# Editing a nanobody against a bacterial phosphonate metabolism protein

Target, a bacterial phosphonate metabolism protein (possibly a single domain of it): MRLALYAAPPADHPLAEKTALWLSNPPPLAGFSAETLHALTADPRHYGFHATLKAPFALAAGATPDLVIDAARRFALHRAAPPPLTLTVRALGPFLALVPPAPVPAIDALAAGCLRSFEPFRAPSDPADLARRRAAGLTPSQDAHLARWGYPYVLGDYRFHMTLSGPLIDADRREALSRALAEWLAPALAIPVSFRDLCVFGQDDRATPFSLVARLPFGG

Starting nanobody, numbered sequentially along the chain: EVQLVESGGGVVQPGGSLRLSCAASGFTFSEEFMYWYRQAAGIERELIARISPGGITNYVDSVKGRFTISRDNSENTMYLQMNSLRAEDTGLYYCAKLKDPDGTILGLIWGQGTLVTVSS

Structure prediction before any mutation:
Amino acid sequence: MRLALYAAPPADHPLAEKTALWLSNPPPLAGFSAETLHALTADPRHYGFHATLKAPFALAAGATPDLVIDAARRFALHRAAPPPLTLTVRALGPFLALVPPAPVPAIDALAAGCLRSFEPFRAPSDPADLARRRAAGLTPSQDAHLARWGYPYVLGDYRFHMTLSGPLIDADRREALSRALAEWLAPALAIPVSFRDLCVFGQDDRATPFSLVARLPFGG
Amino acid sequence: EVQLVESGGGVVQPGGSLRLSCAASGFTFSEEFMYWYRQAAGIERELIARISPGGITNYVDSVKGRFTISRDNSENTMYLQMNSLRAEDTGLYYCAKLKDPDGTILGLIWGQGTLVTVSS
Repeated sequence: MRLALYAAPPADHPLAEKTALWLSNPPPLAGFSAETLHALTADPRHYGFHATLKAPFALAAGATPDLVIDAARRFALHRAAPPPLTLTVRALGPFLALVPPAPVPAIDALAAGCLRSFEPFRAPSDPADLARRRAAGLTPSQDAHLARWGYPYVLGDYRFHMTLSGPLIDADRREALSRALAEWLAPALAIPVSFRDLCVFGQDDRATPFSLVARLPFGG
Repeated sequence: EVQLVESGGGVVQPGGSLRLSCAASGFTFSEEFMYWYRQAAGIERELIARISPGGITNYVDSVKGRFTISRDNSENTMYLQMNSLRAEDTGLYYCAKLKDPDGTILGLIWGQGTLVTVSS
């Protein structure tokens, strides 16, 4: 069992419906067939459409999902929702994602708060997991974060994003898809997204998809 | 150390078959998405098939119905069965995995590739 703390669009925001369609049954775009796009969206479909606040973690001895949910409810109750975000389609290496046009300090602070406040629920990393993550080629700060927090892309190395595709290596095809997808999403993206809830997602094991366990409203 | 080693490439006639293997080490294979890519001369690597940790498969149009991706988690090996091969299937075939199994923004780790040549 692993849990994660995510942000997700509210159900009443048009982005929720459009991204659900994109991940489950994408229309043909940019010279790609619907079937090929279904293959290219398989990875983000496994995780569900989300932005990571605290990356997936195994539960420490004595921790339960109910205890994490109770803590998440209290955490969210005492914090204001971040300001509504404007999101754009951008390439992050070979991947397409929604990102804000500039860093959003309120989001970075929220992610840092999730990291620190939920550390007691995280099981210690095993040596095999640490070695695997180090093989990805970590900077010194990312290595220190991995040692301290069990995940390297946190705090100063955190970048808010919502993944739309698996890897598409051909830069020309990736750019064409990026433009077509931005156009297709444009009506939904014109409305800033209010991430009103702290979302707890759960996975029984790494072979199963993540699914929403609880939405905990922010206070204020 | 993560290692991905492809084998099984070779020369084959049009209409023939090959089975590629990707031996994996240095990570928990059963927990990872695995991919086959190919690269024809003069173009970038392109996705051809992927398989989830739970065995769910996806193919691009050009290979669907002809190629079958599979995995054996007990042997840490992924396979690509290629049937009804065509000249346009000629290229270097790579296995790949995500650099970060919980995220997608860092790219892929690649094997060395195995050459498949389809010619009469």

All structures and binding outcomes described here were predicted by computation rather than measured.

## Phe33 to Trp

The first variant changed Phe33 to Trp in the binder's CDR1 and ranked far lower than the starting design, which remained the baseline. Phe33 had rested against target His46, whereas the variant could not be placed reliably on the target. The larger indole ring may have needed more room than this site offered.

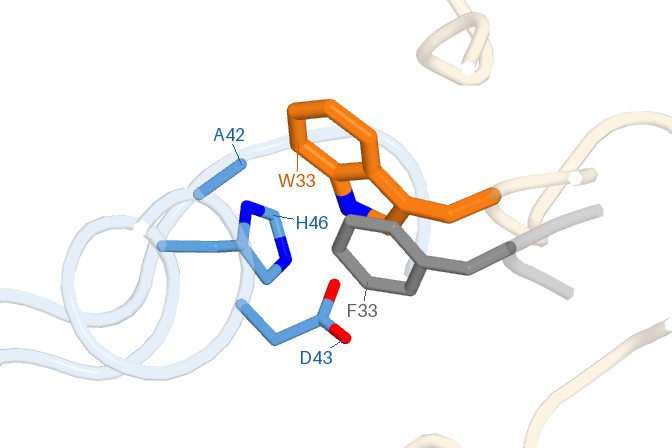
Phe33 to Trp, with the old side chain in gray, the new one in orange, and target Ala42, Asp43 and His46 in blue. Throughout, dashed lines are the polar contacts of just the one model drawn; the text goes by what most predictions agree on, which may be fewer bonds.

## Glu32 to Trp, Lys99 to Met and Thr104 to His

Combining Glu32 to Trp in CDR1 with Lys99 to Met and Thr104 to His in CDR3 sent computed binding sharply down, and the edits were discarded. In the baseline, Glu32 grazed target Arg132, Lys99 lay against target Ala136, and Thr104 touched target Phe95 while hydrogen bonding to target Thr163. The variant gave no dependable bound structure. It added two bulky rings and removed two charges at once, so no single edit could be blamed.

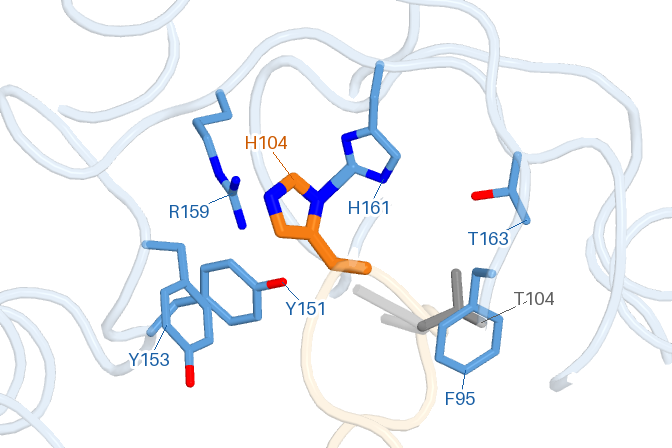
Thr104 to His, with target Phe95, Tyr151, Tyr153, Arg159, His161 and Thr163.

## Thr104 to Asn

With Thr104 to Asn alone in CDR3, the design ranked higher and became the baseline. Threonine's contact with target Phe95 and its hydrogen bond to target Thr163 gave way to glancing contacts with those residues and target Asp43. These lighter contacts did not explain the gain. Asparagine is polar like threonine but unbranched at the beta carbon, which may have let the loop settle more comfortably.

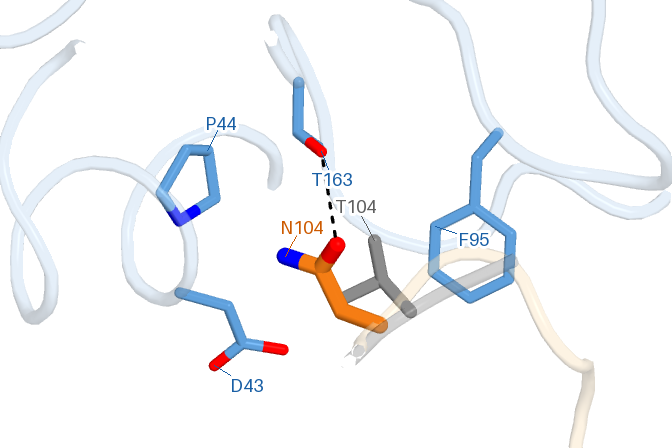
Thr104 to Asn, with target Asp43, Pro44, Phe95 and Thr163.

## Asn104 to Met

A variant carrying Asn104 to Met was predicted to bind more weakly, so asparagine stayed. Where asparagine had only skimmed the surface, methionine reached target Thr52, Tyr151, Tyr153, Tyr158 and Arg159, and its backbone hydrogen bonded to Tyr151.

The neighboring binder residues changed partners as well. Ile105 left target Phe95 and His161 for Tyr153, Leu106 moved from target Tyr153 to Leu92, and Gly103 gained a backbone hydrogen bond to target His161. Accommodating the long hydrophobic side chain apparently rearranged the loop, at a cost that its new contacts did not repay.

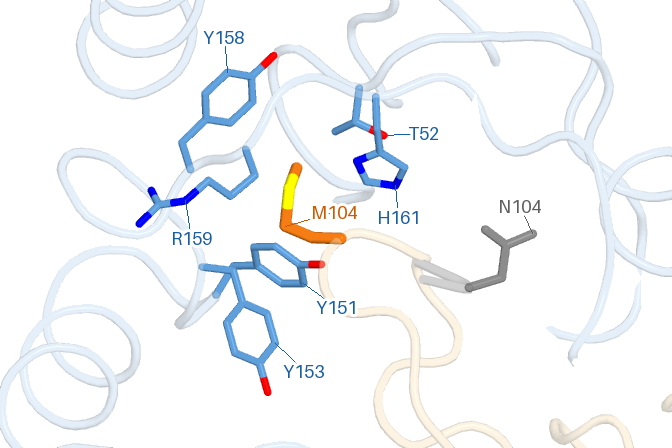
Asn104 to Met, with the old binder laid onto the new pose beside target Thr52, Tyr151, Tyr153, Tyr158 and Arg159.

## Glu31 to Asp

Computed binding went up with Glu31 to Asp in CDR1, and the edit was carried forward. Glutamate had formed salt bridges with target Arg132 and Arg206. Aspartate, one methylene shorter, paired only with Arg206 and still lay against it. Elsewhere, binder framework residue Leu47 gained contact with target Leu40. The nanobody may have seated itself better overall, and a bridge from position 31 to Arg132 appeared dispensable.

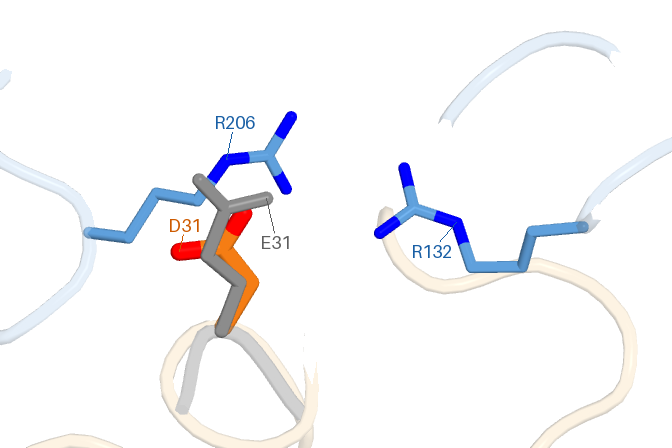
Glu31 to Asp, with target Arg132 and Arg206.

## Ile105 to Pro

The calculation favored Ile105 to Pro in CDR3, and this variant became the baseline. Isoleucine had contacted target Leu92, Phe95, His161 and Thr163, and proline kept all but Thr163. Its ring offers a compact nonpolar surface suited to leucine and aromatic side chains, and it also restricts the backbone. Since no contact was added, a stiffer loop was a plausible source of the gain.

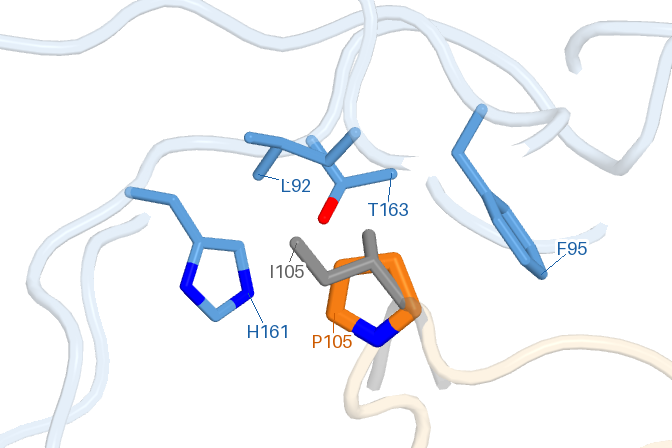
Ile105 to Pro, with target Leu92, Phe95, His161 and Thr163.

## Gly103 to Ile

Changing Gly103 to Ile in CDR3 produced a lower-ranking variant, and glycine was retained. Glycine had made only faint contact with target Tyr47 and Thr163, while isoleucine pressed against target Tyr151, Pro152 and Tyr153. Binder Lys99 gained contact with target Ala136, and binder Asp102 gained a hydrogen bond to target Tyr47.

However, binder Asp100 lost both its hydrogen bond and its packing with Tyr151, and binder Phe27 parted from target Arg132. The branched side chain seemed to compete for surface that Asp100 had used to better effect.

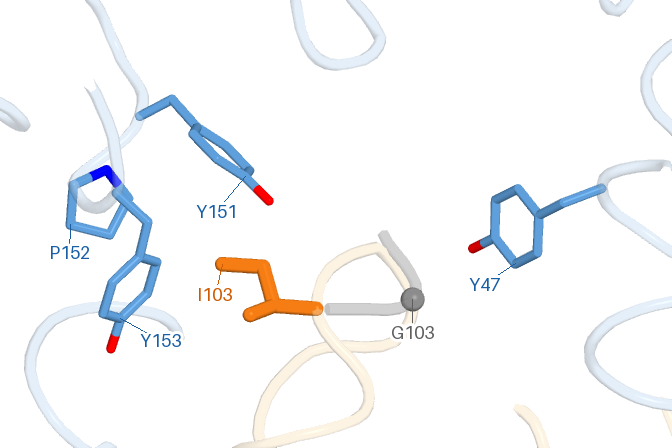
Gly103 to Ile, with target Tyr47, Tyr151, Pro152 and Tyr153.

## Phe27 to Lys and Leu106 to Trp

Phe27 to Lys in CDR1, together with Leu106 to Trp in CDR3, left computed binding about the same, and neither edit was kept. Lys27 gave up the phenyl ring's contact with target Arg132 and only brushed target Ala128, although binder Thr28 now engaged both residues. Trp106 preserved leucine's contact with target Tyr153 and extended to target Arg159 and His161. Meanwhile, binder Asp61, Leu98 and Pro105 lost their links to target Thr36, Pro167 and Leu92, respectively. The gains and losses may simply have cancelled.

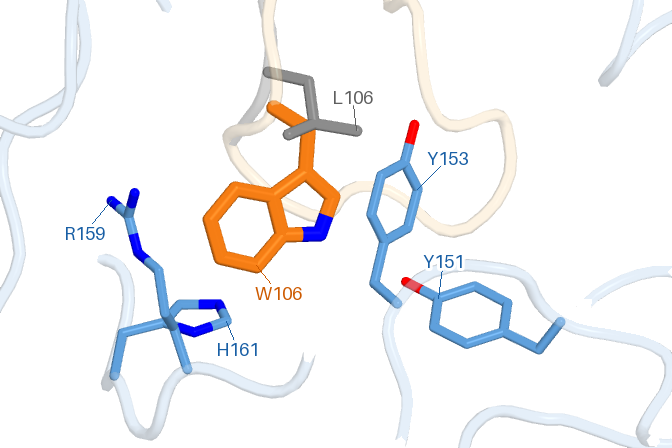
Leu106 to Trp, with target Tyr151, Tyr153, Arg159 and His161.

## Ile56 to Thr

The variant with Ile56 to Thr in CDR2 ranked about level with the baseline and was not adopted. Neither side chain made lasting contact with the target, consistent with a position that could be nonpolar or polar with little consequence.

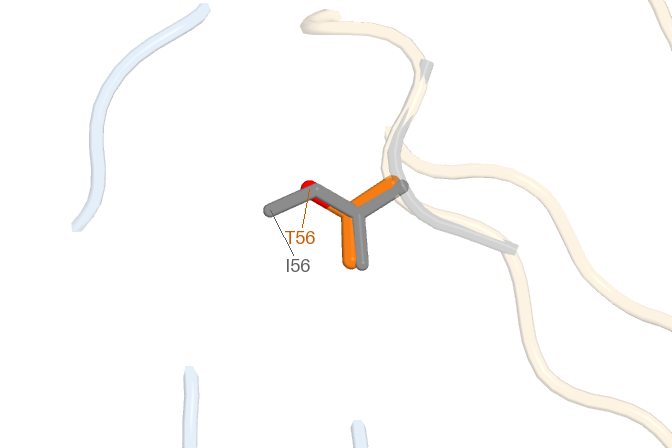
Ile56 to Thr, with no target residue near enough to be drawn.

## Glu32 to Tyr, Leu98 to Tyr and Pro101 to Tyr

Glu32 to Tyr in CDR1, joined by Leu98 to Tyr and Pro101 to Tyr in CDR3, was strongly disfavored by the calculation, and the baseline stood. Glu32 had formed a salt bridge with target Arg132, Leu98 had fitted against target Phe95 and Pro167, and the Pro101 backbone had hydrogen bonded to target Tyr47. No trustworthy complex emerged for the variant. Crowding by the aromatic rings, loss of the charge pair and loss of proline's rigidity were all possible causes.

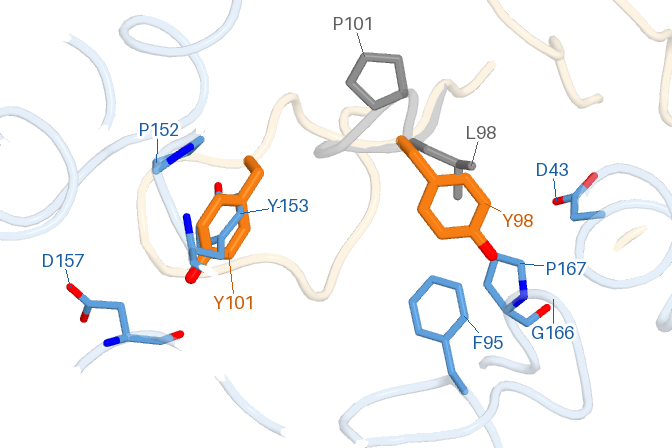
Pro101 to Tyr and Leu98 to Tyr, with the variant laid onto the earlier design's pose near target Asp43, Phe95, Pro152, Tyr153 and Pro167.

## Asp31 to Tyr and Leu106 to Ile

A variant pairing Asp31 to Tyr in CDR1 with Leu106 to Ile in CDR3 was expected to be a stronger binder, and both edits entered the baseline. Tyr31 lost the salt bridge to target Arg206 but stayed against that residue, a reasonable pairing because aromatic rings can associate with arginine's flat, charged end. Ile106 touched target Tyr153 as leucine had, and binder Lys99 gained contact with target Ala136. Neither edit could be credited alone, but position 31 evidently did not require a negative charge.

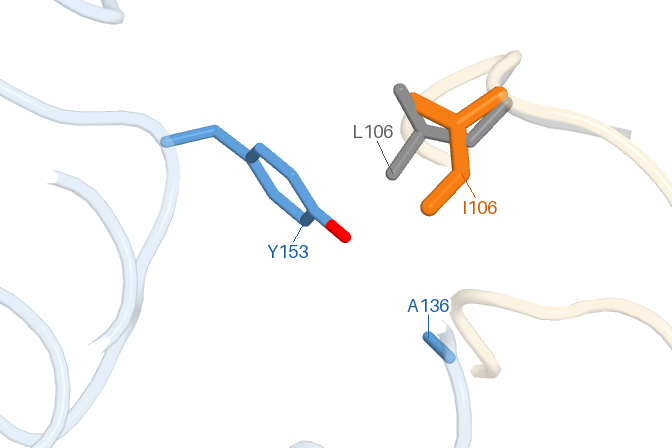
Leu106 to Ile, with target Ala136 and Tyr153.

## Phe33 to Ala, Ile56 to Thr and Ile106 to Glu

One edit in each CDR, Phe33 to Ala, Ile56 to Thr and Ile106 to Glu, gave a design predicted to bind more tightly, and all three were carried forward. Phe33 had by then been touching target Asp43, His46 and Tyr47, whereas alanine scarcely reached Asp43. Position 56 still had no steady partner, and Glu106 kept the contact with target Tyr153 without forming a salt bridge.

Binder Gly103 gained a backbone hydrogen bond to target His161 and binder Asp61 met target Glu35, while binder Asn58 lost a hydrogen bond to target His38. Ile56 to Thr had been neutral alone, which pointed toward the other edits. Less bulk at position 33 may have eased the fit, but its effect was not isolated.

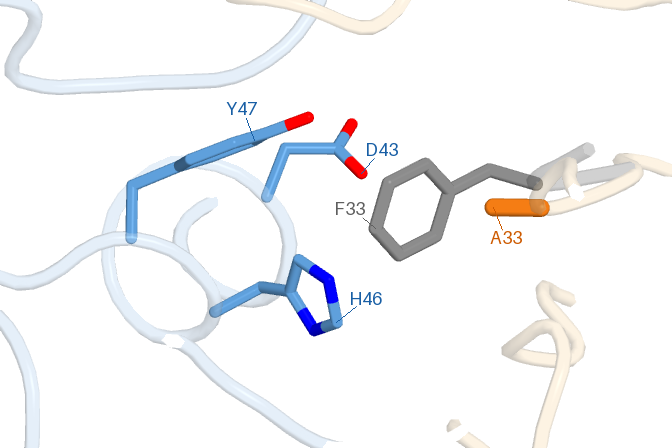
Phe33 to Ala, with target Asp43, His46 and Tyr47.

## Glu32 to Asp

Computed binding was essentially unchanged by Glu32 to Asp in CDR1, so glutamate remained. Both acids formed a salt bridge with target Arg132, suggesting that this charge pair could tolerate a small difference in reach.

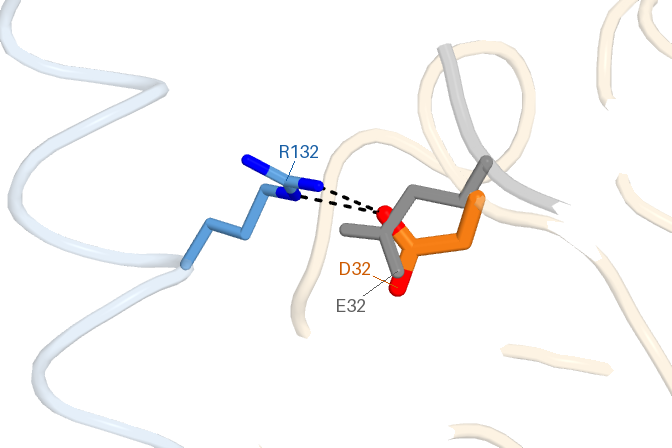
Glu32 to Asp, with target Arg132.

## Leu98 to His

Leu98 to His in CDR3 ranked lower and was dropped. Histidine preserved leucine's contacts with target Phe95 and Pro167 and added a hydrogen bond to target Asp43, but the backbone bond from binder Gly103 to target His161 disappeared. An aliphatic side chain probably suited these nonpolar neighbors better than a polar ring, a reading also compatible with the earlier variant containing Tyr98.

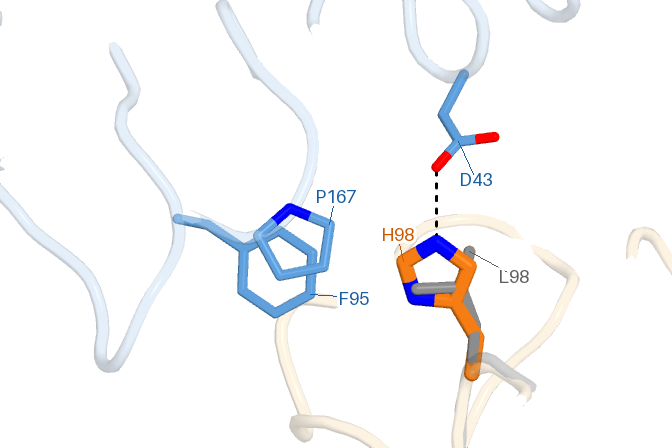
Leu98 to His, with target Asp43, Phe95 and Pro167.

## Arg50 to Lys

With Arg50 to Lys in CDR2, the nanobody was expected to be a weaker binder, and arginine was kept. Each residue touched target Ala42 and formed a salt bridge with target Asp43, so the contacts left the difference unexplained. Arginine's broad guanidinium group may have met the carboxylate with better geometry than lysine's single amine.

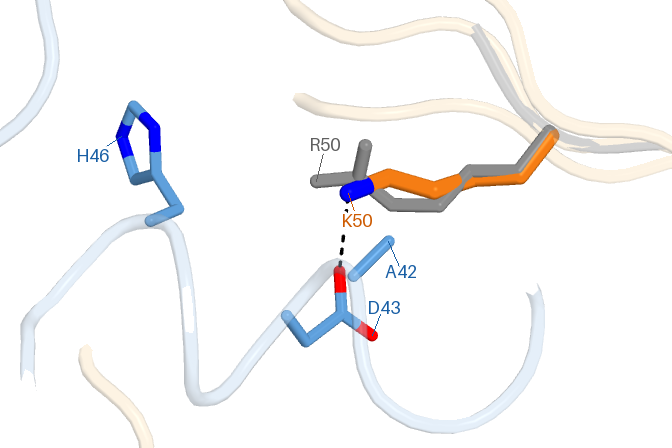
Arg50 to Lys, with target Ala42, Asp43 and His46.

## Asp100 to Glu, Asp102 to Glu and Asn104 to Thr

The calculation disfavored the CDR3 combination of Asp100 to Glu, Asp102 to Glu and Asn104 to Thr, leaving the baseline in place. The salt bridges survived, from binder position 100 to target Arg133 and from position 102 to target Arg2 and Arg133. However, Glu100 lacked aspartate's hydrogen bond to target Tyr151, and Glu102 touched target Tyr47 without the former hydrogen bond.

Tyr151 instead bonded to Thr104 and the Glu102 backbone. Thr104 also lay against target Tyr153, as Asn104 did in this baseline. The longer acids may have disturbed a precise polar network, although threonine had already ranked below asparagine and could have accounted for the decline.

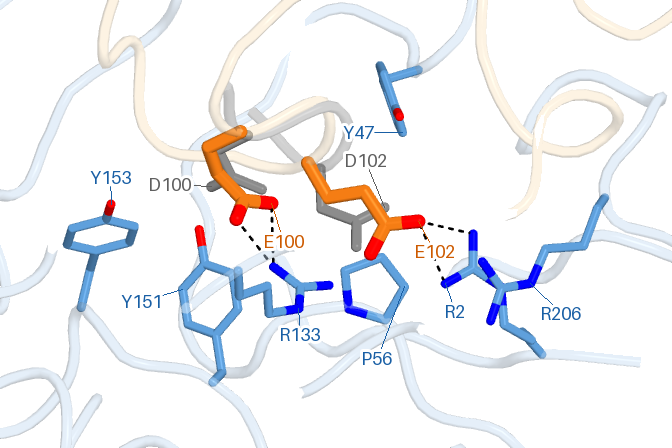
Asp102 to Glu and Asp100 to Glu, with target Arg2, Tyr47, Pro56, Arg133, Tyr151 and Tyr153.

## Ala33 to Tyr and Glu106 to Ile

Computed binding went down steeply when Ala33 to Tyr in CDR1 accompanied Glu106 to Ile in CDR3, and both edits were rejected. Unlike alanine, Tyr33 reached target His46 and hydrogen bonded to it, while position 106 stayed against target Tyr153. Backbone hydrogen bonds from binder Asp61 to target Thr36 and from binder Gly103 to target His161 were lost. Binder Glu46 gained a salt bridge with target Arg173 but also approached the like charge of target Asp170.

These scattered changes suggested that the nanobody had shifted. The earlier result with Trp33 made bulk at position 33 the likelier cause, though the loss of Glu106 may have contributed.

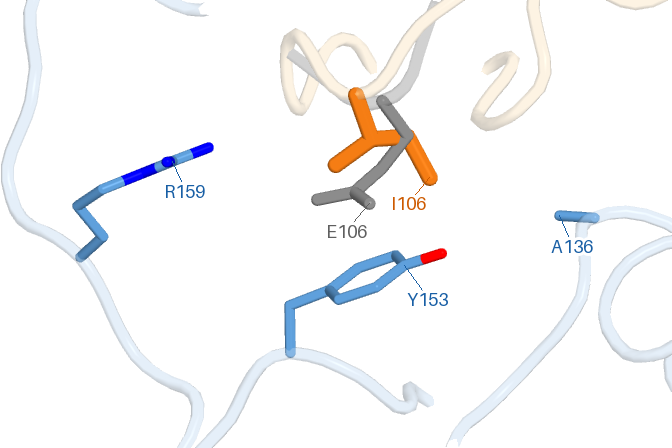
Glu106 to Ile, with target Ala136, Tyr153 and Arg159.

## Phe27 to Tyr, Asp102 to Gly and Gly107 to Leu

A variant with Phe27 to Tyr in CDR1, plus Asp102 to Gly and Gly107 to Leu in CDR3, ranked far lower and was set aside. Tyr27 maintained the contact with target Arg132. Gly107 had grazed target Pro94 and Phe95, and leucine found no stable partner. Binder Lys99 and Asn104 gained hydrogen bonds, while binder Asp61 lost one and binder Pro101 parted from Arg132.

The largest local change was at position 102. Aspartate had bridged target Arg2 and Arg133, hydrogen bonded to target Tyr47 and touched target Pro56, whereas glycine made only faint contacts. Removing that carboxylate was the most plausible cause of the drop, though it was not tested alone.

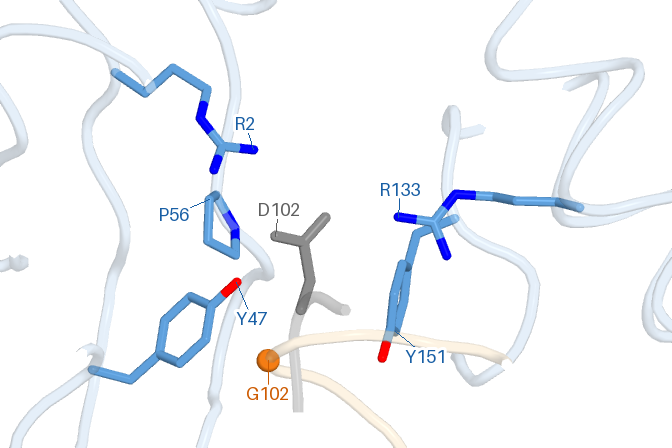
Asp102 to Gly, with target Arg2, Tyr47, Pro56, Arg133 and Tyr151.

## The resulting design and the target's preferences

The best design overall arose from the variant with Phe33 to Ala, Ile56 to Thr and Ile106 to Glu. It ranked far higher than the start, and its interface was predicted with confidence. Its net edits were Glu31 to Tyr, Phe33 to Ala, Ile56 to Thr, Thr104 to Asn, Ile105 to Pro and Leu106 to Glu.

Final sequence: EVQLVESGGGVVQPGGSLRLSCAASGFTFSYEAMYWYRQAAGIERELIARISPGGTTNYVDSVKGRFTISRDNSENTMYLQMNSLRAEDTGLYYCAKLKDPDGNPEGLIWGQGTLVTVSS

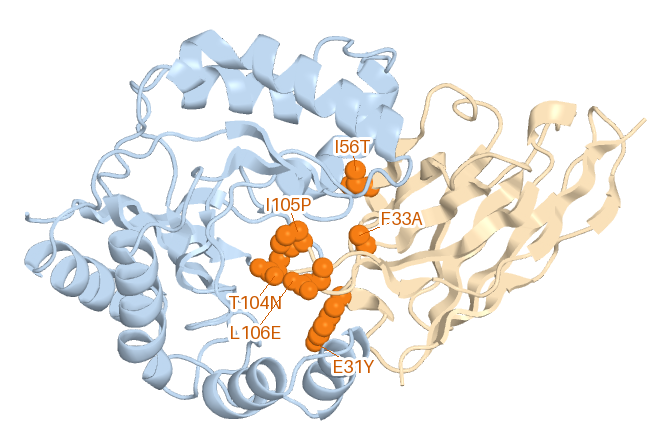
The whole final complex, with the target in pale blue, the binder in pale orange and side chains that differ from the start as orange spheres.

CDR3 carried much of the modelled interface. The predictions favored designs with short acids at binder positions 100 and 102, facing target Arg2, Arg133, Tyr47 and Tyr151. They also preferred nonpolar Leu98 and Pro105 beside target Phe95, with glycine at 103 and asparagine at 104. Position 106 reached target Tyr153 with every side chain tried.

Outside CDR3, the favored binder had a small residue at 33, arginine at 50 against target Asp43, an acid of either length at 32 against target Arg132, and aromatic rings at 27 and 31 beside target Arg132 and Arg206. Unedited framework residues also contributed, with Tyr37, Glu44 and Trp110 around target Ile169, and Leu47, Val60, Asp61 and Lys64 along the target helix from Glu35 to Leu40.

The predictions argued against tryptophan and probably tyrosine at binder position 33, bulky residues at 103 and 104, polar rings at 98, and combinations that removed the acid at 102. Extra contacts from a larger side chain tended to bring no computed benefit when they displaced interactions that the binder already made.